User: What surface of the target does this minibinder cover?

The target is UPF0235 protein BN140_2307, from Methanomicrobiales: MESYADAVTETGSGVTILLDVTAGARRTSFPAGYNEWRKSIRCQVAAPAVDGKANRAIIDLIAETFGVSRADVSIISGHTSTSKTVAISGLSKPEILKLLSASGA

The starting binder is: SEARAAFDELLAEQIENIRQFQALEDRLAETDDPEERARIREQIRALDERAMELLQRAERLRRQHPEYEELFDQFIRDIMEARNALEQAREAR

Structure prediction before any mutation:
């Protein structure tokens, strides 16, 4: 619970979440663990890291996990990097942490 | 602080810019109509102009607030990355 908290930052309209992404994974999975070194939440997508396919899969997975539309999810940093920052509109940090806890159970 | 409030405002504006970009990318993937695609690319150009304006504002605030230099530096790198993505989307066939 508290390790995820360091990856999540409140903004005026929602939160940002720091992700450690594996593209081309055997399975799609989120949350898929926590990187204490980078203070980031691991995210695995099956889509390859090509032509924006992984990024689209990440947006879909994050939207599904937190019960929001794709329009509420934005990759604001790390478009070509495994370390990505994602903005989520319309949810608070406590709500995000609650949903992350439920997903990891 | 005034610096933190200014940063939060810039961040909110950039998040909205990226949201609009993602919506335009979705529309590009959904249409083969050349006139529709041209209109979408023009809208992407407008988003890049907005990103450039945000970049310039961030650079000025960085100079005014050396105690927040790392915060603004990271934001500037993020905007530059977003501008690269906007350029790639305009050039895609």
């Amino acid at each position: 619970m508290e390790s995820y908290a360091d990856a999540v930052t409140e903004t005026g309209s929602g939160v940002t979440i720091l992700l450690d992404v594996t593209a081309g994974a055997r399975r799609t999975s989120f949350p898929a663990g926590y990187n204490e070194w980078r203070k980031s939440i691991r995210c695995q997508v099956a889509a390859p890291a090509v032509d924006g396919k992984a990024n689209r899969a990440i947006i879909d997975l994050i939207a599904e996990t937190f019960g929001v539309s794709r329009a509420d999810v934005s990759i604001i940093s790390g478009h070509t990097s495994t370390s990505k920052t994602v903005a989520i509109s319309g949810l608070s940090k406590p709500e995000i942490l609650k949903l992350l806890s439920a997903s990891g159970a | 602080s005034e610096a933190r409030a200014a940063f939060d405002e810039l961040l909110a504006e950039q998040i909205e810019n990226i949201r609009q970009f993602q919506a335009l990318e979705d529309r590009l993937a959904e249409t083969d109509d050349p006139e529709e695609r041209a209109r979408i690319r023009e809208q992407i150009r407008a988003l890049d102009e907005r990103a450039m304006e945000l970049l310039q504002r961030a650079e000025r605030l960085r100079r005014q607030h050396p105690e927040y230099e790392e915060l603004f530096d990271q934001f500037i790198r993020d905007i530059m990355e977003a501008r690269n993505a906007l350029e790639q989307a305009r050039e895609a066939r």

Advisor: It covers the target strand running from Val73 to Ser77, along with neighbouring strand, loop and helix residues. The binder's first helix makes most of the contacts, while its third meets the end of that strand and the loop beyond. All structures and binding effects described here are computed, and none is measured.

User: Call the best design so far the incumbent. Is binding lower or higher after Glu81Leu in the binder?

Advisor: Glu81, on the third helix, rests against target Gly78 and hydrogen-bonds to the backbone of Gly78 and His79. Predicted binding is much lower, with no reliable bound arrangement. Leucine's side chain cannot form those bonds, which probably costs the helix an anchor.

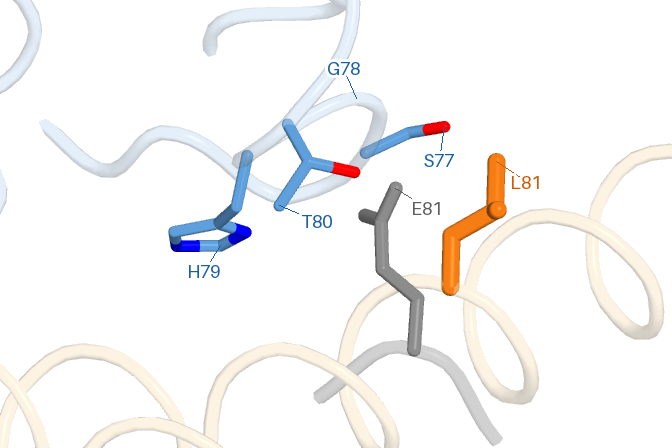
Glu81Leu beside target Gly78 and His79, with the old side chain gray, the new one orange and target residues blue. Here and below, any dashes link polar atoms that lie close in one sampled model; the text counts only contacts that most of the models share.

User: Is the Ile15Met mutant worse at binding than the incumbent?

Advisor: Ile15, on the first helix, sits against target Ala87. Yes, it is predicted to be far worse, and its placement becomes uncertain. Methionine is also hydrophobic, so isoleucine's compact, branched shape may be what matters.

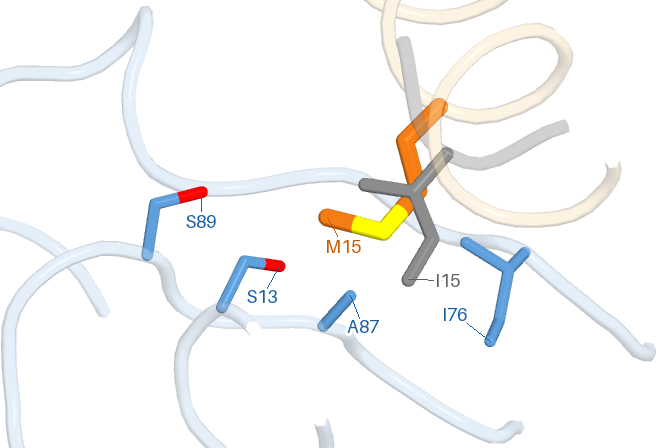
Ile15Met with target Ile76, Ala87 and Ser89.

User: Could Gln22His with Glu81Tyr weaken the interaction?

Advisor: Gln22, on the first helix, touches target Ile59 and Ser74 and hydrogen-bonds to the backbone of Val73 and Ile75, while Glu81 holds the target's Gly78 loop. Yes, severe weakening is expected. No convincing complex emerges, perhaps because neither ring reproduces the original bonds, though the two effects cannot be separated.

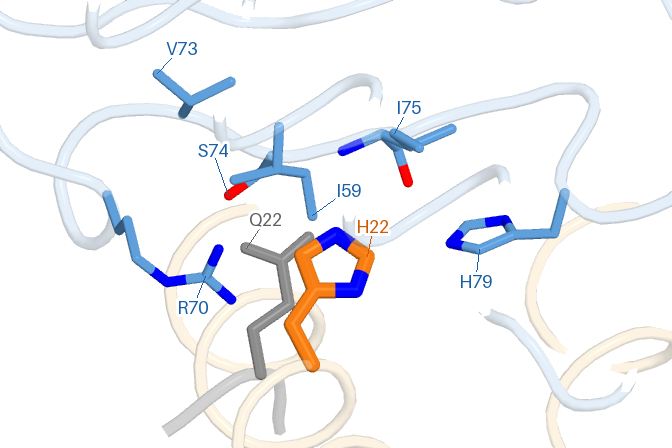
Gln22His with target Ile59, Val73, Ser74 and Ile75.

User: Is Asp8Glu with Ala29Leu an improvement or a regression?

Advisor: These residues lie toward opposite ends of the first helix, and neither has a steady target partner. The pair is a predicted improvement and becomes the incumbent. Glu8 hydrogen-bonds to the backbone of target Gly12, Leu29 lies against target Arg56, and binder Glu30 gains a salt bridge to that arginine. Longer side chains plausibly extend the interface at both ends, but neither mutation can take the credit alone.

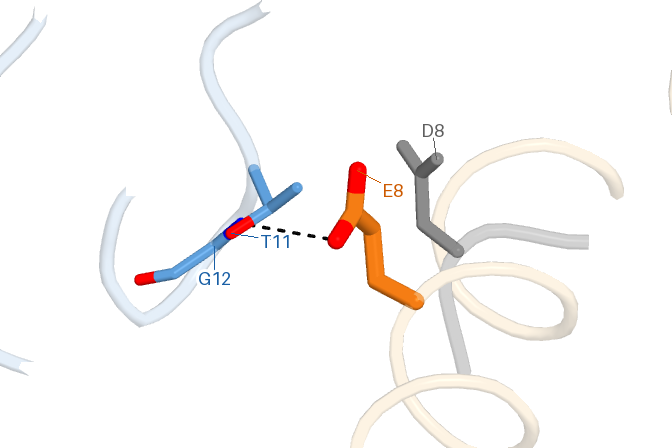
Asp8Glu with target Thr11 and Gly12.

User: What happens to binding if Gln22Glu and Ala85Ile are added?

Advisor: Gln22 bonds to the target strand, and Ala85, on the third helix, touches target His79. Computed binding drops sharply, leaving no dependable docking position. Glutamate lacks glutamine's hydrogen-bond donor, and isoleucine may crowd the histidine; either could be responsible.

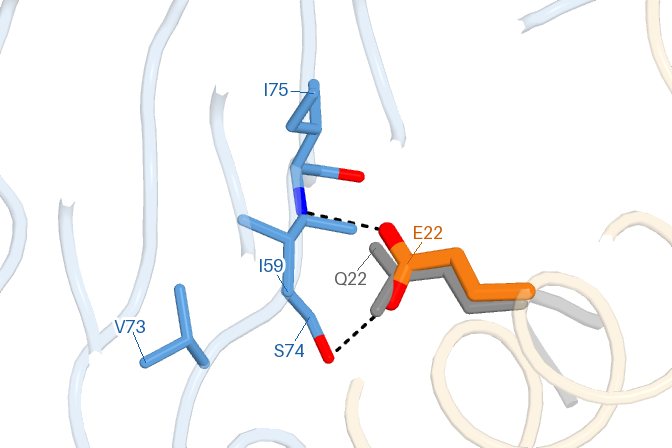
Gln22Glu with target Ile59, Val73, Ser74 and Ile75.

User: Is binding lower or higher after Gln22Lys alone?

Advisor: Gln22 pairs its amide with the backbone of target Val73 and Ile75. Predicted binding is much lower. Lysine still touches target Ile59 but loses the backbone bonds, and binder Glu30 loses its salt bridge. The strand seems to need a partner that both donates and accepts hydrogen bonds, and lysine only donates.

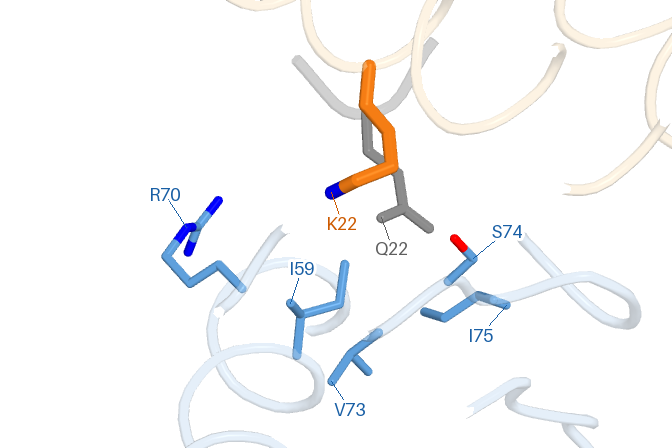
Gln22Lys with target Ile59, Arg70, Val73 and Ile75.

User: Does the Ala85Pro mutant bind worse than the incumbent?

Advisor: Ala85 leans on target His79. Yes, modelled binding is worse. Proline keeps that contact, and binder Arg19 even gains a hydrogen bond to the backbone of target Ala71, so the contacts don't explain the decline. Proline may strain the third helix.

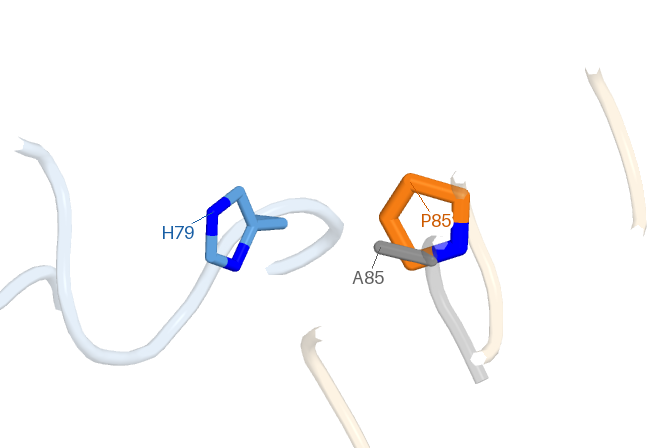
Ala85Pro with target His79.

User: Could Glu30Lys weaken the interaction?

Advisor: Glu30, near the end of the first helix, forms a salt bridge with target Arg56. Weakening is unlikely: predicted binding stays about the same, and the incumbent keeps Glu30. Lysine finds no lasting target partner, which suggests that this bridge contributes little.

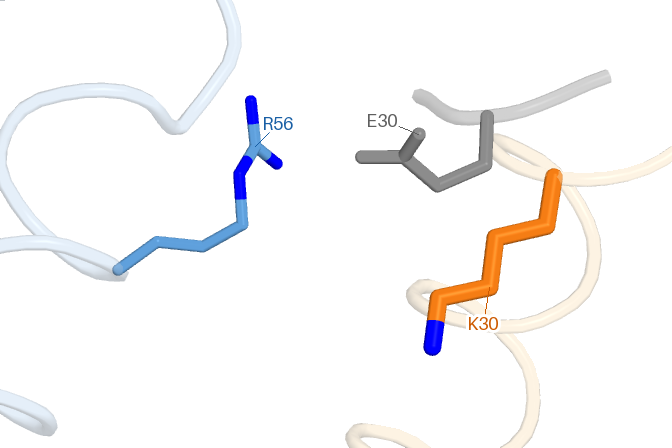
Glu30Lys with target Arg56.

User: On the present incumbent, is Glu81Leu an improvement or a regression?

Advisor: Here Glu81 touches target Gly78 and bonds to its backbone. The prediction is a large regression. Leucine only grazes target Ser77 and Gly78, again suggesting that this loop needs a polar partner, even with Glu8 and Leu29 in the binder.

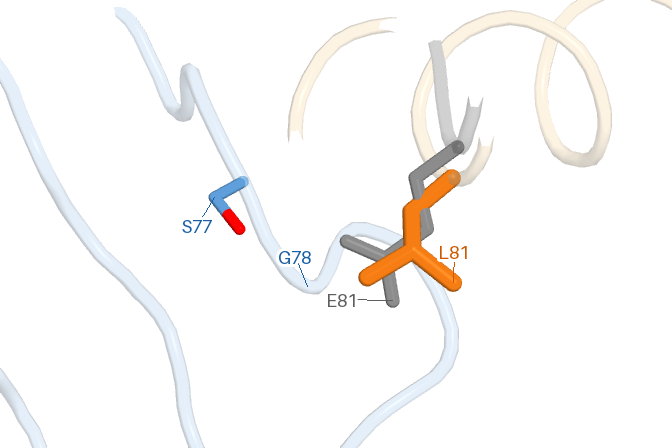
Glu81Leu with target Ser77 and Gly78.

User: What happens to binding with Glu81Asp?

Advisor: Glu81's hold on the target is confined to Gly78. Predicted binding increases greatly, and this mutant becomes the incumbent, retaining Glu8 and Leu29. Asp81 nestles against target Ser77 and Gly78, bonds to the backbone of Gly78 and His79, and also hydrogen-bonds to the His79 side chain. The charge is unchanged, so the shorter side chain probably places its carboxylate where the loop can engage it more fully.

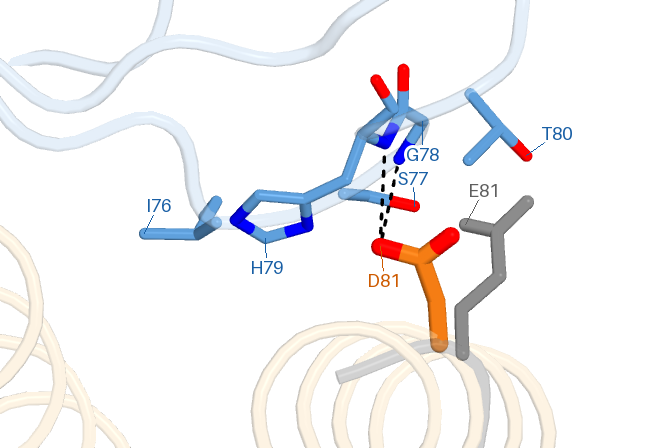
Glu81Asp with target Ser77, Gly78 and His79.

User: Is binding lower or higher after Gln22Leu?

Advisor: Gln22 still touches target Ile59 and bonds to the backbone of Val73 and Ile75. Binding is computed to be much lower, without a well-defined complex. Leucine might suit the target's isoleucine, but it offers the strand no hydrogen bonds, which is the likely problem.

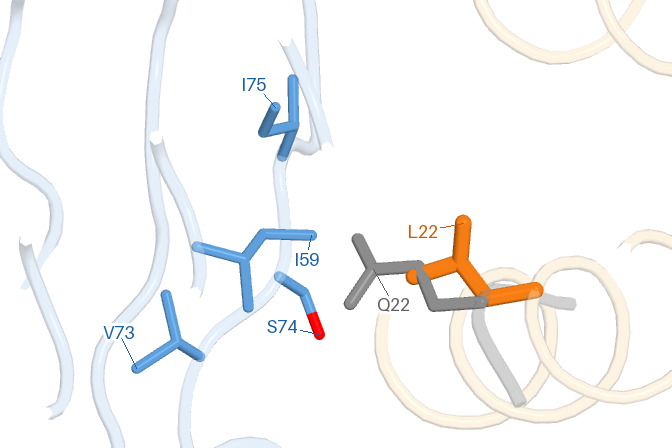
Gln22Leu with target Ile59, Val73 and Ile75.

User: Is the mutant carrying Gln14His and Asp78Leu worse than the incumbent?

Advisor: Gln14, on the first helix, has no regular target contact; Asp78, on the third, touches and hydrogen-bonds to target Ser77. Yes, predicted binding is far worse. Both new residues reach target Ile76, and binder Phe21 meets target His79. However, Leu78 touches the serine without bonding to it, and binder Asp81 loses its packing against target Gly78 and its bond to the His79 side chain. The added packing apparently cannot offset those losses, though neither mutation is isolated.

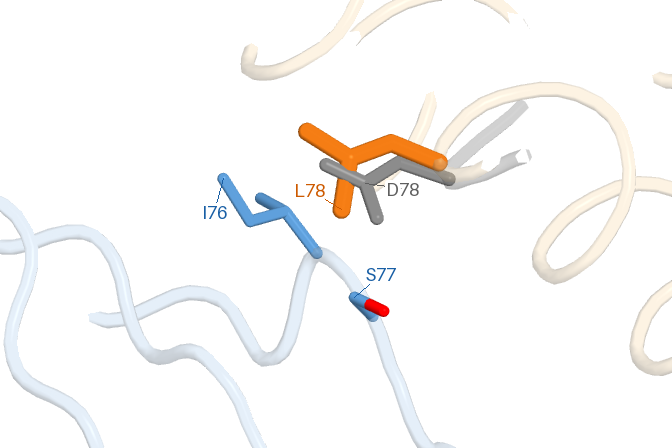
Asp78Leu with target Ile76 and Ser77.

User: Could Leu11His weaken the interaction?

Advisor: Leu11, on the first helix, rests against target Thr11. Yes, it is expected to weaken it greatly. Histidine only brushes target Thr11 and Ile76, while binder Glu8 and Asp78 lose their packing against target Thr11 and Ser77, respectively. A flat, more polar ring probably fills this space less well.

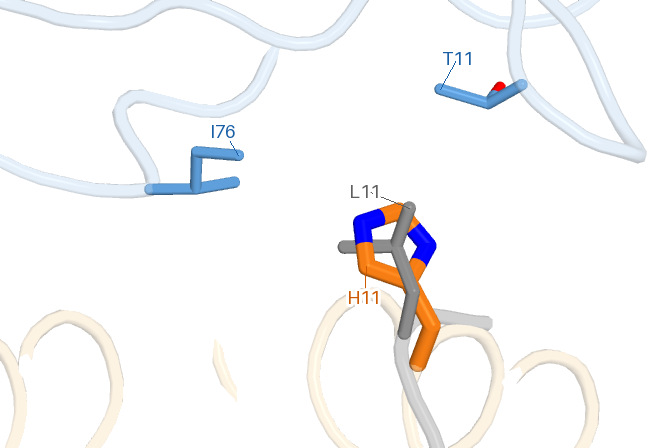
Leu11His with target Thr11 and Ile76.

User: Is Arg19Lys with Gln22Asn an improvement or a regression?

Advisor: Arg19, on the first helix, lies against target Ala71, and Gln22 bonds to the adjoining strand. It is a large predicted regression. Lys19 merely skims target Ala71, Asp72, Ser74 and Ser89, and Asn22 makes only glancing contact with target Ile59, Val73 and Ser74. Asparagine keeps the amide but may be too short to reach the backbone; the lysine could also contribute.

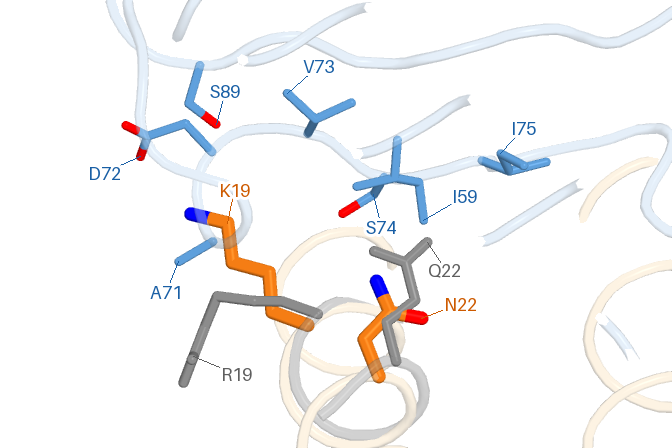
Gln22Asn and Arg19Lys with target Ile59, Ala71, Val73 and Ser74.

User: What happens if Ile18Ser and Asp78Leu come in together?

Advisor: Ile18, midway along the first helix, covers target Ser74, Ile75 and Ile76, while Asp78 bonds to target Ser77. Modelled binding decreases steeply. Ser18 touches only target Ile76, and Leu78 meets target Ile76 and Ser77 without a hydrogen bond. Binder Asp81 loses its packing against target Gly78 and its bond to the His79 backbone. Binder Phe21 gains contact with that histidine, and binder Arg19 trades packing for a backbone bond at target Ala71. Poorer coverage of the strand and a looser hold on the loop may both matter.

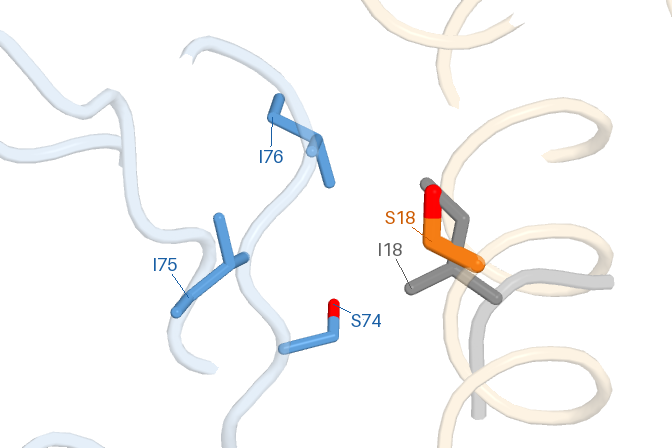
Ile18Ser with target Ser74, Ile75 and Ile76.

User: Is binding lower or higher after Ile18Val with Asp81Glu?

Advisor: Ile18 spans target Ser74 to Ile76, and Asp81 engages target Ser77 to His79. Predicted binding is much lower. Val18 misses target Ile75, Glu81 bonds to target Ser77 and the Gly78 backbone but not His79, and binder Glu8 slips off target Thr11. Undoing Glu81Asp could account for much of this, so valine's own effect is unclear.

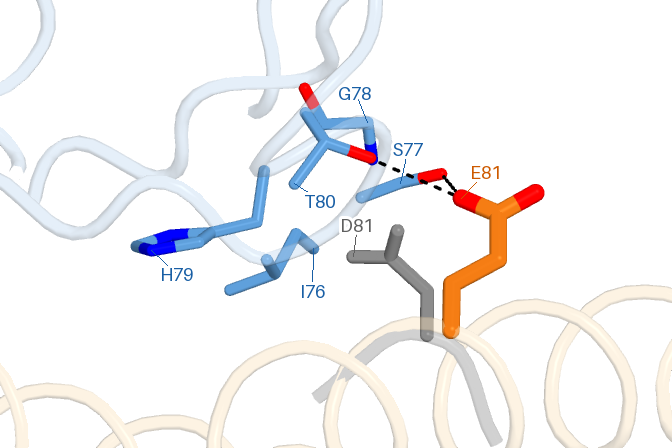
Asp81Glu with target Ser77, Gly78 and His79.

User: Is the mutant with Leu29Ala and Asp81Glu worse than the incumbent?

Advisor: Leu29 lies against target Arg56, and Asp81 bonds to the target loop, including the His79 side chain. Yes, computed binding is far worse. Ala29 has no steady partner, and binder Glu8 again loses target Thr11. Glu81 touches target Gly78 and His79 and bonds to their backbone, but not to the histidine ring. That missing bond may help explain aspartate's advantage, although losing Leu29 could add to the decline.

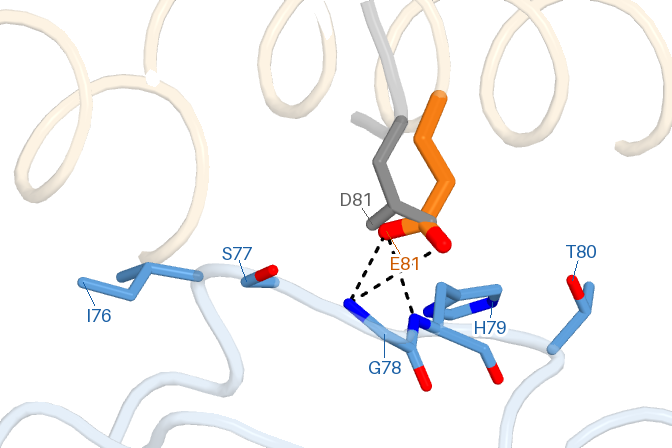
Asp81Glu beside target residues Ile76 through Thr80.

User: Could Arg19Pro weaken the interaction?

Advisor: Arg19 contacts target Ala71. Yes, a large loss is predicted, and no trustworthy binding mode remains. Proline lacks the backbone hydrogen a helix needs, so it probably distorts the stretch carrying binder Ile18 and Gln22.

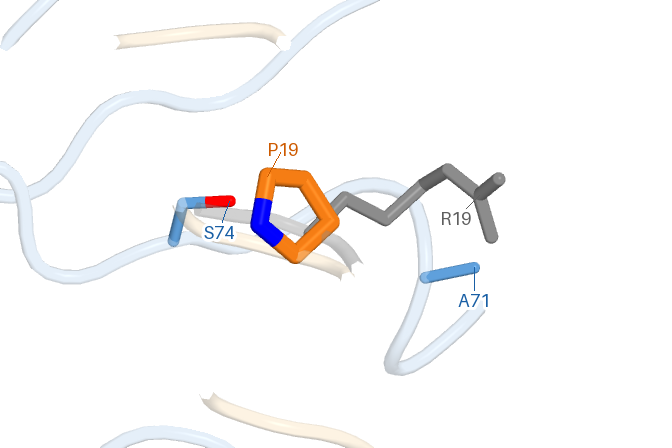
Arg19Pro with target Ala71 and Ser74.

User: Which design comes out best overall?

Advisor: It is the one carrying Asp8Glu, Ala29Leu and Glu81Asp, which is predicted to bind far better than the start and has a confidently modelled interface.

Its sequence is: SEARAAFEELLAEQIENIRQFQALEDRLLETDDPEERARIREQIRALDERAMELLQRAERLRRQHPEYEELFDQFIRDIMDARNALEQAREAR

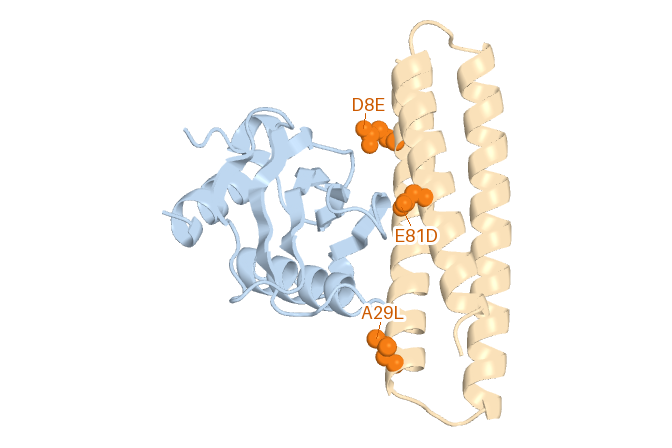
The final complex, with the target pale blue, the binder pale orange and the side chains changed by Asp8Glu, Ala29Leu and Glu81Asp as orange spheres.

User: What does this target want from a binder?

Advisor: The predictions favor precisely placed polar side chains facing the target's exposed backbone. Binder Gln22 serves the strand at target Val73 and Ile75, and every mutant replacing it fares much worse. At binder position 81, facing target Gly78 and His79, aspartate is preferred to glutamate, and glutamate to leucine. Binder Asp78 appears to support this region through target Ser77, though the evidence comes only from paired mutations.

Along the first helix, the predictions favor branched hydrophobic residues: Leu11 against target Thr11, Ile15 against target Ala87 and, less certainly, Ile18 across the strand. Binder Glu8 and Leu29 help as a pair at the edges. Binder Asp26 forms salt bridges with target Arg56 and Arg70, but its importance is untested, whereas Glu30 tolerates a charge reversal.

They disfavor proline within the contacting helices and trading hydrogen bonds for hydrophobic bulk. Even conservative swaps deserve care, because side-chain length and shape appear to matter here as much as chemical class.